Biochemist: The target is a WD40 repeat domain-containing protein from Limnoglobus roseus: MVSPDKEWIAFACGQTIISQPVRDRFERKVVENDNTHQYTGLAFHSSGGLLAVTNNDRTVRMIDAATWQSRHAYAWDIGRMRSIAFAPDGTVAAAGSDTGKVVLWDVEV

The starting antibody Fv is: VH: QVQLQESGPGLVKPSETLSLTCSISGVSIRNSLSSWIRQSPGKGLEWIGYINQFGYASYNPSLKSRLTISVDTSKNQFSLKITSVTAADTAVYYCASKDLLPYTYTDYWGQGTPVTVSS VL: EIVLTQSPATLSVSPGGRASLSCRASQSVDDFFSWYQQKPGQAPRLVIYGASKRATDISPRFSGSRSGTDFNLTISRMQSGDFAVYFCQQDDETPYTFGQGTKLEIK

Predicted complex (target, then binder):
């Protein structure tokens, strides 16, 4: 997943998120899952300030894309989370689960 | 210091509504999973349900038709209602909060409030 | 609903001894599994989460393990504060469920 300013490429790698700078002079960022479960999907917010990730522990995390620390975390009883997307204007997010259910919420920036 | 406190009537008449509130201090409900659990001598610990900061609730199917959990993030509070109560609803009721951000590897429980359903 | 069956119902252990408590789940719960300690008149306290990880401020004398759907809690060098009722809990699928408890008492 490429950040909106195209300076970062982020991808899930099992229990880690790796954010690779496009330019070769910056250090890559590694975000470890703080439990034994796996990250499953990710999306950048259109502002570039947030990375949303789904986790197979049924949560969604919002990671600050400047500090790479979790800013928010949410849970729903819809199954294991698999996918995440933001509306083009960045005001709404949607996450989908392994049961085919979807939740929507207003984004806090 | 994180603290949770249950409040509400300790005695409820049969067929009426049990109503409890959990007040949280020291952590924001906006990043927590807020739960109700009850404990009785006959049934042990029973998960009632949870609610997230968006108002999405998940309920134990055994209680779902009589159960409402609500959240007020501005007051850092969440609540429980069980309608049409019977003696089977007599228990100690706990509220609990799991901090989803950051994972602290613990949860927080209130002290518990006994509720008796009796005429 | 996922049933958690604890054994034994009561376990007597001498101070300084070692306790081993079992919990069996009726189906796979992966690592979405916890152990709680409850003393009289108190709320349950989280001891182990993720099947094997100690909660904050829990002594390393407490150890959790999983083999398939069988889960164990081991307490070494038993101290007076360890004699309590212990509950297992799964949070893989709602409704979340608890075991019926194991009472750990002084021998």
């Amino acid at each position: 997943m490429v950040s909106p300013d195209k300076e970062w490429i982020a991808f899930a790698c099992g229990q880690t998120i790796i954010s690779q700078p496009v330019r070769d002079r910056f250090e890559r960022k590694v975000v470890e899952n703080d439990n034994t479960h796996q990250y499953t999907g990710l999306a950048f917010h259109s502002s570039g300030g947030l990375l949303a990730v789904t986790n197979n522990d049924r949560t969604v995390r919002m990671i600050d894309a400047a500090t790479w620390q979790s800013r928010h975390a949410y849970a729903w009883d819809i199954g294991r989370m698999r996918s995440i997307a933001f509306a083009p204007d960045g005001t709404v997010a949607a996450a989908g689960s392994d049961t085919g259910k979807v939740v929507l919420w207003d984004v806090e920036v | 210091q994180v603290q949770l406190q249950e409040s509400g009537p300790g005695l409820v008449k049969p067929s009426e509504t049990l109503s409890l509130t959990c007040s949280i201090s020291g952590v924001s409900i906006r990043n927590s999973l807020s739960s109700w659990i009850r404990q009785s001598p006959g049934k042990g610990l029973e998960w009632i349900g949870y609610i997230n900061q968006f108002g999405y609730a998940s309920y134990n199917p055994s209680l779902k038709s009589r159960l409402t959990i609500s959240v007020d993030t501005s007051k850092n509070q969440f609540s429980l209602k069980i309608t049409s109560v019977t003696a089977a609803d007599t228990a100690v009721y706990y509220c609990a909060s799991k901090d989803l951000l950051p994972y602290t590897y613990t949860d927080y429980w209130g002290q518990g409030t006994p509720v008796t359903v009796s005429s | 609903e996922i049933v958690l069956t604890q054994s034994p119902a009561t376990l007597s252990v001498s101070p300084g001894g070692r306790a081993s408590l079992s919990c069996r789940a009726s189906q796979s719960v992966d690592d979405f599994f916890s152990w709680y300690q409850q003393k009289p008149g108190q709320a349950p306290r989280l001891v182990i989460y993720g099947a094997s990880k100690r909660a904050t401020d829990i002594s390393p004398r407490f150890s959790g393990s999983r083999s398939g759907t069988d889960f164990n809690l081991t307490i070494s060098r038993m101290q007076s504060g360890d004699f309590a009722v212990y509950f297992c809990q799964q949070d893989d699928e709602t409704p979340y469920t608890f075991g019926q408890g194991t009472k750990l008492e002084i021998k």

How does it sit?

Structural biologist: VH CDR-H2 lies along the target's Ala73 to Asp77, CDR-H3 reaches Asp34 and Ser70 to Tyr74, and VL meets His37, Arg58 and Arg80. Every structure and outcome here is computed, not measured. Numbering is sequential along each chain, and residues without a VH or VL label are the target's.

Biochemist: The first round puts arginine in place of VH Asn31, which grazes Arg71, His72 and Ala73. Is this variant predicted to bind less well?

Structural biologist: No, about as well, so it is not kept. Arginine only brushes His72, suggesting this peripheral position contributes little.

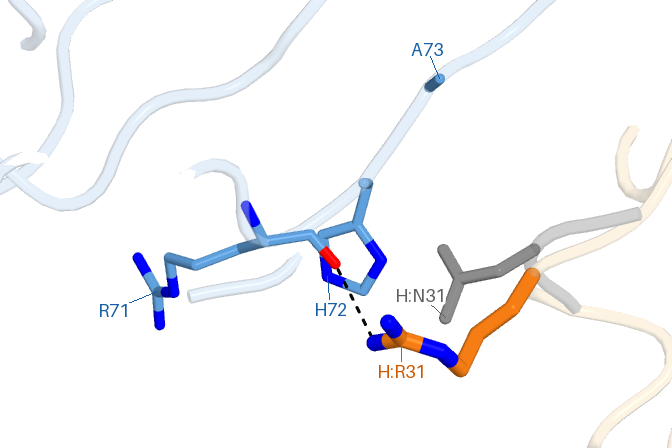
Arginine in place of VH Asn31 near Arg71, His72 and Ala73, with the old side chain gray, the new orange and target residues blue. Only one of the repeated predictions is pictured each time, with dashes for its possible hydrogen bonds; the discussion ignores those that don't recur across predictions.

Biochemist: Next come histidine in place of VH Gln53, phenylalanine in place of VH Tyr103 and serine in place of VH Tyr105. The glutamine hydrogen-bonds to Ala73's backbone and touches Tyr74. Both tyrosines contact Asp34, and VH Tyr103 also meets Arg61 and hydrogen-bonds to Asp57. Stronger or weaker?

Structural biologist: Far weaker in the prediction, with no reliable pose. Lost hydrogen bonds could explain it, but no mutation can be singled out.

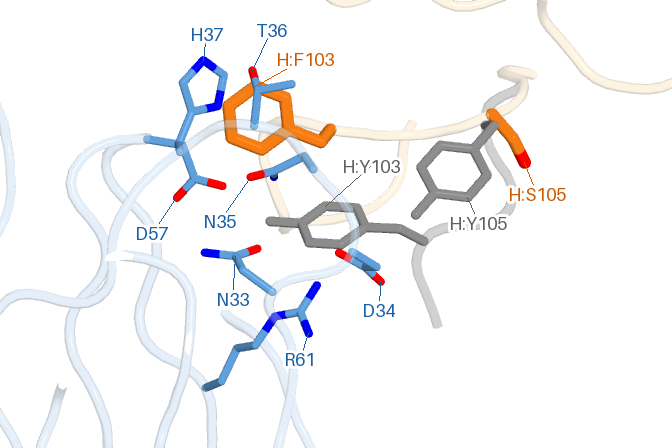
Phenylalanine in place of VH Tyr103 and serine in place of VH Tyr105, overlaid on the earlier pose near Asp34, Asp57 and Arg61.

Biochemist: Does leucine in place of VH Gln53 alone, at Ala73 and Tyr74, weaken the interaction?

Structural biologist: Yes, the predicted loss is large, and the pose is uncertain. Leucine has no polar group, so the amide's bond to the target backbone probably matters.

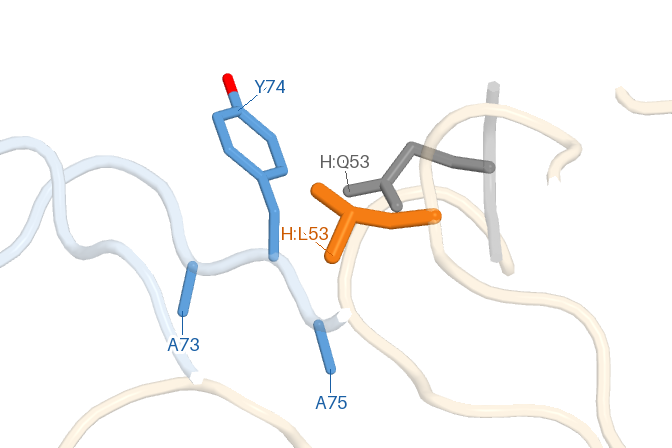
Leucine in place of VH Gln53, overlaid on the earlier pose beside Ala73 and Tyr74.

Biochemist: Take lysine in place of VH Ser58, leucine in place of VL Asp91 and tyrosine in place of VL Asp92. The serine hydrogen-bonds to Asp77, VL Asp91 skims Arg58, and VL Asp92 forms salt bridges with Arg58 and Arg80. How would that fare?

Structural biologist: Likely far worse, with no dependable model of the complex. Removing acids beside arginines is a plausible cause, though the lysine may share the blame.

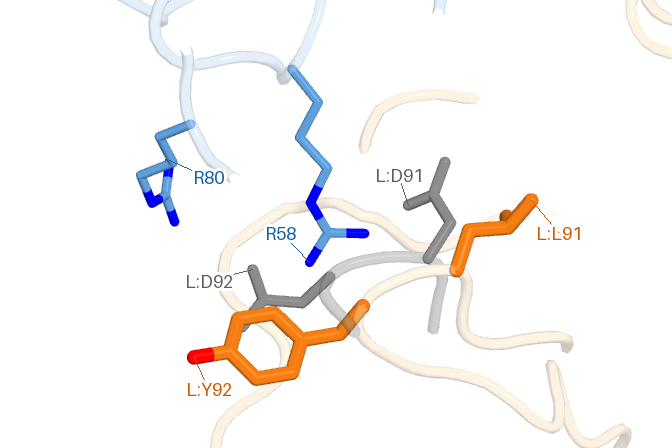
Leucine in place of VL Asp91 and tyrosine in place of VL Asp92, near Arg58 and Arg80.

Biochemist: VL Phe32 rests against His37, Asp57 and Arg80. Does leucine in its place reduce the hold?

Structural biologist: No, the predicted hold becomes firmer, making this the best design so far. Leucine keeps the His37 contact, while VL Asp92 loses its salt bridge to Arg58. The contacts don't explain the gain; perhaps a smaller side chain fits this polar patch more easily.

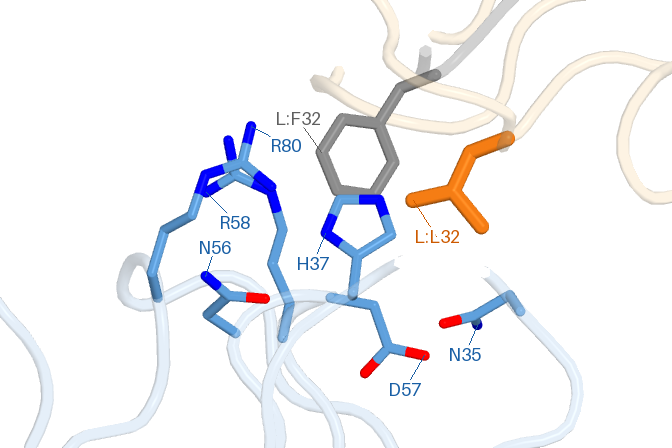
Leucine in place of VL Phe32, near His37, Asp57 and Arg80.

Biochemist: VL Asp30 now lies against His37. With proline in its place, does the design bind less well?

Structural biologist: No, it is predicted to bind better, and proline carries forward. It only grazes Thr36, so the benefit may come from stiffening CDR-L1.

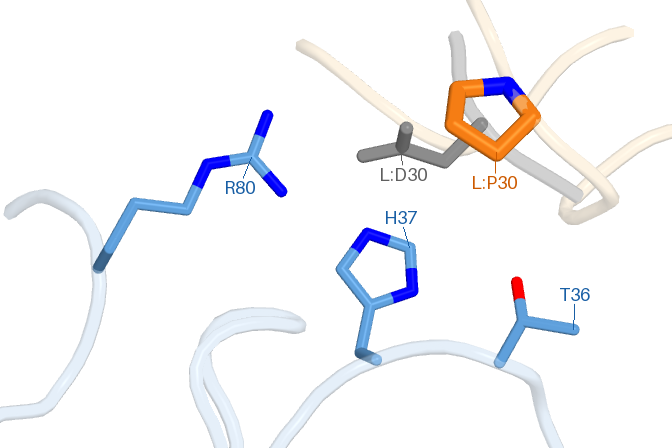
Proline in place of VL Asp30, near Thr36, His37 and Arg80.

Biochemist: With phenylalanine in place of VH Leu33, which contacts Ala75, would you expect a stronger or weaker binder?

Structural biologist: Weaker, by the prediction. The ring finds no stable contact, and VH Tyr56 loses touch with Ile78. The extra bulk may not fit these surroundings.

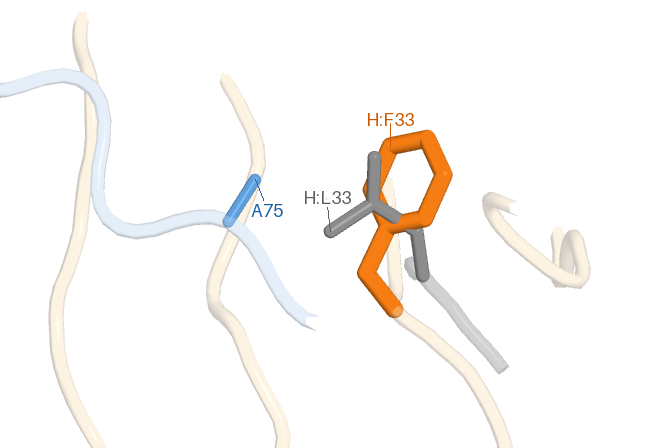
Phenylalanine in place of VH Leu33, near Ala75.

Biochemist: Combine that mutation at Ala75 with isoleucine in place of VH Phe54 and phenylalanine in place of VL Leu32. VH Phe54 nestles against Tyr74, Trp76 and Trp105, and VL Leu32 now touches Asn35 and His37. Does the interaction weaken?

Structural biologist: Yes, greatly, in the model. The pose shifts: VH Phe33 touches Ala75 and VL Phe32 meets Arg58 and Arg80, but VH Ile54 misses Trp76 and VH Tyr56 leaves Asp77. Those losses may contribute, though the mutations can't be separated here.

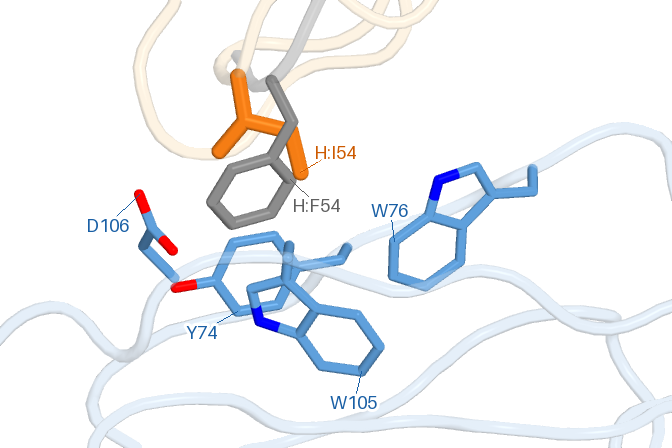
Isoleucine in place of VH Phe54, beside Tyr74, Trp76 and Trp105.

Biochemist: How would asparagine in place of VH Ser58, a hydrogen-bond partner of Asp77, compare with the best design so far?

Structural biologist: It is predicted to be far worse. The hydrogen bond survives, but the close packing goes, and CDR-L1 loses contacts with Asn35 and Thr36. This spot may need a small side chain.

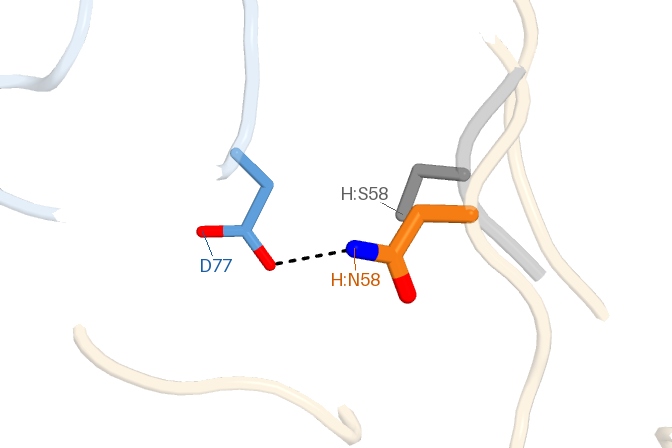
Asparagine in place of VH Ser58, beside Asp77.

Biochemist: Now take serine in place of VH Gln53, tyrosine in place of VH Phe54 and arginine in place of VL Leu32. The old residues meet Ala73 and Tyr74, the aromatic cluster, and Asn35 and His37, respectively. Is the hold reduced?

Structural biologist: Yes, the prediction drops sharply and gives no trustworthy pose. Serine may be too short to reach Ala73, and arginine brings positive charge near Arg80, but neither effect is isolated.

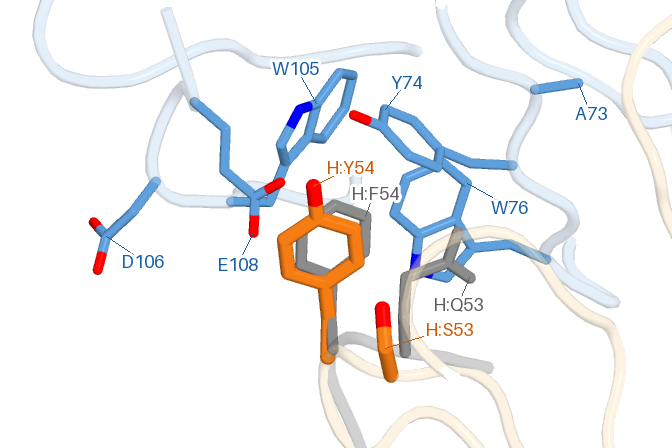
Serine in place of VH Gln53 and tyrosine in place of VH Phe54, overlaid on the earlier pose near Ala73, Tyr74 and Trp105.

Biochemist: With only isoleucine in place of VH Phe54, against Tyr74, Trp76 and Trp105, does it bind less well?

Structural biologist: Yes, much less well, as modelled. Isoleucine keeps Tyr74 and Trp105 but not Trp76, and VH Tyr56 loses its bond to Asp77's backbone. In this setting, the broad ring probably spans the cluster better.

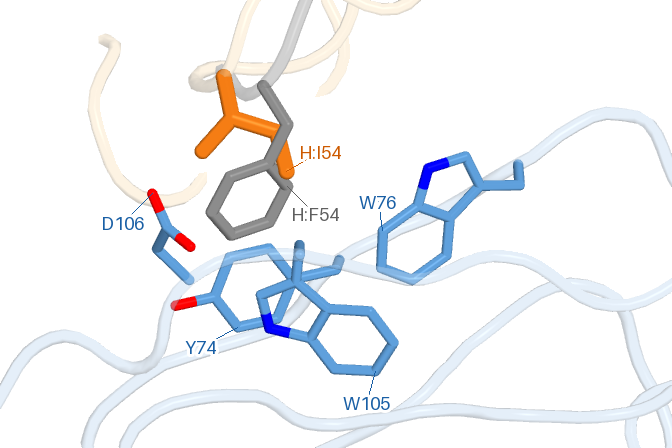
Isoleucine alone in place of VH Phe54, beside Tyr74, Trp76 and Trp105.

Biochemist: VL Lys53 now hydrogen-bonds to Asp34's backbone. With arginine in its place, stronger or weaker?

Structural biologist: Neither; predicted binding is comparable, so lysine stays. Arginine makes the same bond, and either long, basic side chain seems to serve.

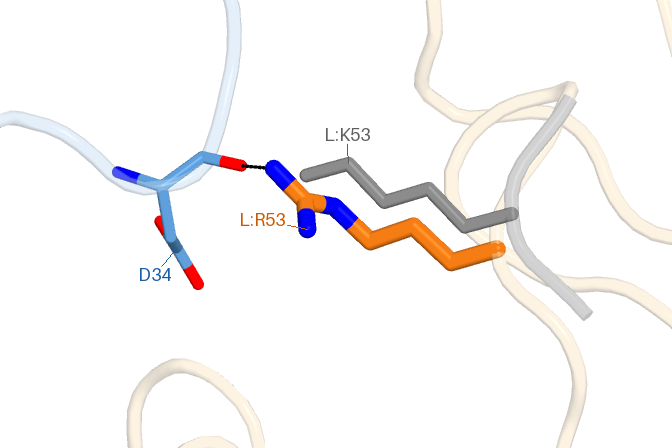
Arginine in place of VL Lys53, beside Asp34.

Biochemist: Does asparagine in place of VH Leu33, at Ala75, weaken the interaction?

Structural biologist: Yes, the computed loss is large. The antibody adopts a different pose, with asparagine only brushing His37 and Arg58. A polar amide probably suits Ala75's methyl group poorly.

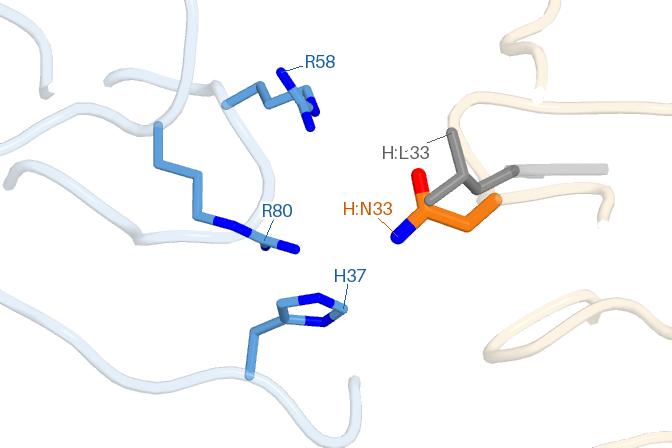
Asparagine in place of VH Leu33, with the old binder overlaid on the new pose near His37 and Arg58.

Biochemist: Suppose it carries phenylalanine in place of VH Leu33, asparagine in place of VH Tyr50 and isoleucine in place of VH Phe54. The leucine touches Ala75, the tyrosine hydrogen-bonds to Asp77's backbone, and VH Phe54 meets the aromatic cluster. How would it fare?

Structural biologist: Likely better, and it becomes the best design so far. In a shifted pose, VH Phe33 spans Ala75 to Asp77, VH Asn50 hydrogen-bonds to Asp77, and VH Ile54 touches Tyr74 and Trp105. VH Tyr56 trades Asp77 for Leu104's backbone. The mutations at VH 33 and 54 each hurt alone, so perhaps the smaller asparagine makes room for the new ring. It never appears alone, so the credit belongs to the combination.

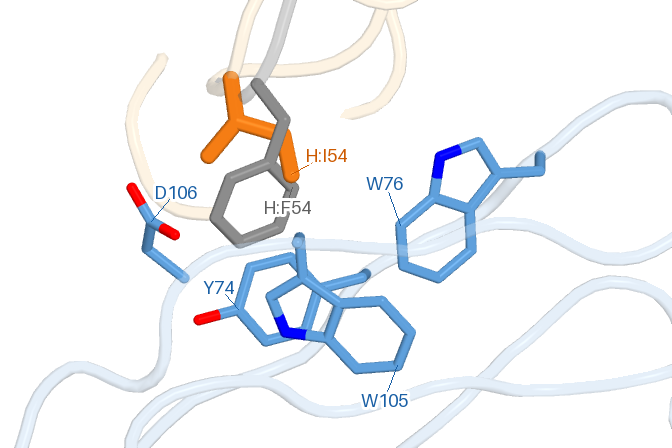
Isoleucine in place of VH Phe54 in this combination, beside Tyr74, Trp76 and Trp105.

Biochemist: VL Leu32 now rests on Arg80. Does phenylalanine in its place reduce the hold?

Structural biologist: Yes, the predicted hold is greatly reduced. The ring touches His37, Asp57, Arg58 and Arg80, yet VH Phe33 loses Trp76 and VH Tyr56 loses Leu104. Its bulk may pull VH out of position.

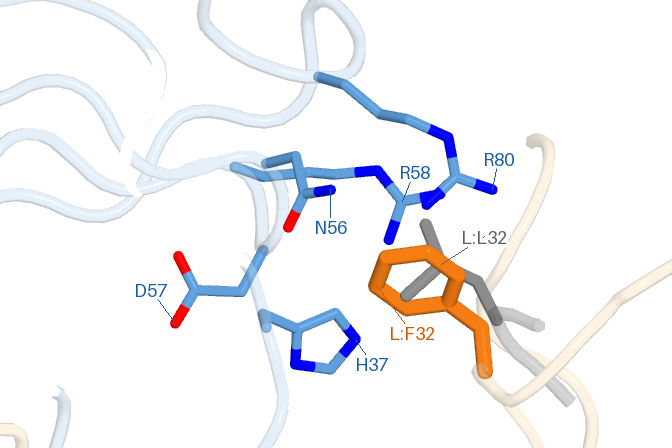
Phenylalanine in place of VL Leu32, near His37, Asp57, Arg58 and Arg80.

Biochemist: Which design is best overall?

Structural biologist: The one with VH Phe33, Asn50 and Ile54 plus VL Pro30 and Leu32, predicted to bind far better than the start, with a confidently modelled interface: VH: QVQLQESGPGLVKPSETLSLTCSISGVSIRNSFSSWIRQSPGKGLEWIGNINQIGYASYNPSLKSRLTISVDTSKNQFSLKITSVTAADTAVYYCASKDLLPYTYTDYWGQGTPVTVSS VL: EIVLTQSPATLSVSPGGRASLSCRASQSVPDLFSWYQQKPGQAPRLVIYGASKRATDISPRFSGSRSGTDFNLTISRMQSGDFAVYFCQQDDETPYTFGQGTKLEIK

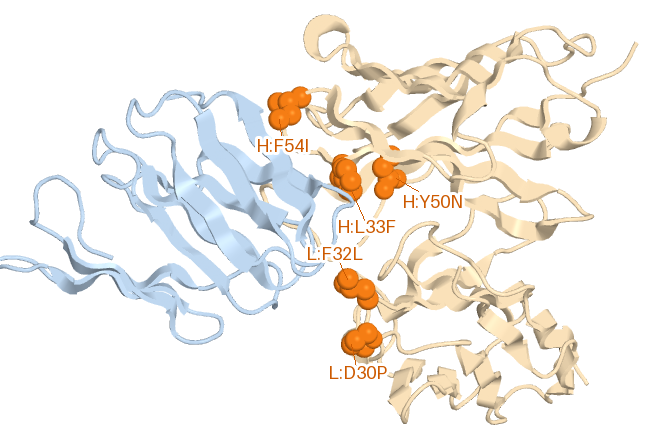
The final complex, with the target pale blue, the binder pale orange and the changed side chains as orange spheres.

Biochemist: What does this target want from a binder?

Structural biologist: The predictions favor hydrophobic side chains at VH 33 and 54 against Tyr74, Ala75 and Trp105, with phenylalanine and isoleucine succeeding only together and alongside VH Asn50. They favor amides at VH 52 and 53 for the exposed strand backbone, and compact hydrogen-bond donors at VH 50 and 58 for Asp77. In CDR-H3, leucines cover Ser70 to Ala75 and tyrosines meet Asp34. VL does best with proline at 30, leucine at 32 and aspartates facing Arg58 and Arg80. The predictions argue against enlarging VH Ser58, replacing VH Gln53, making VH 33 polar or putting phenylalanine at VL 32, however much it touches.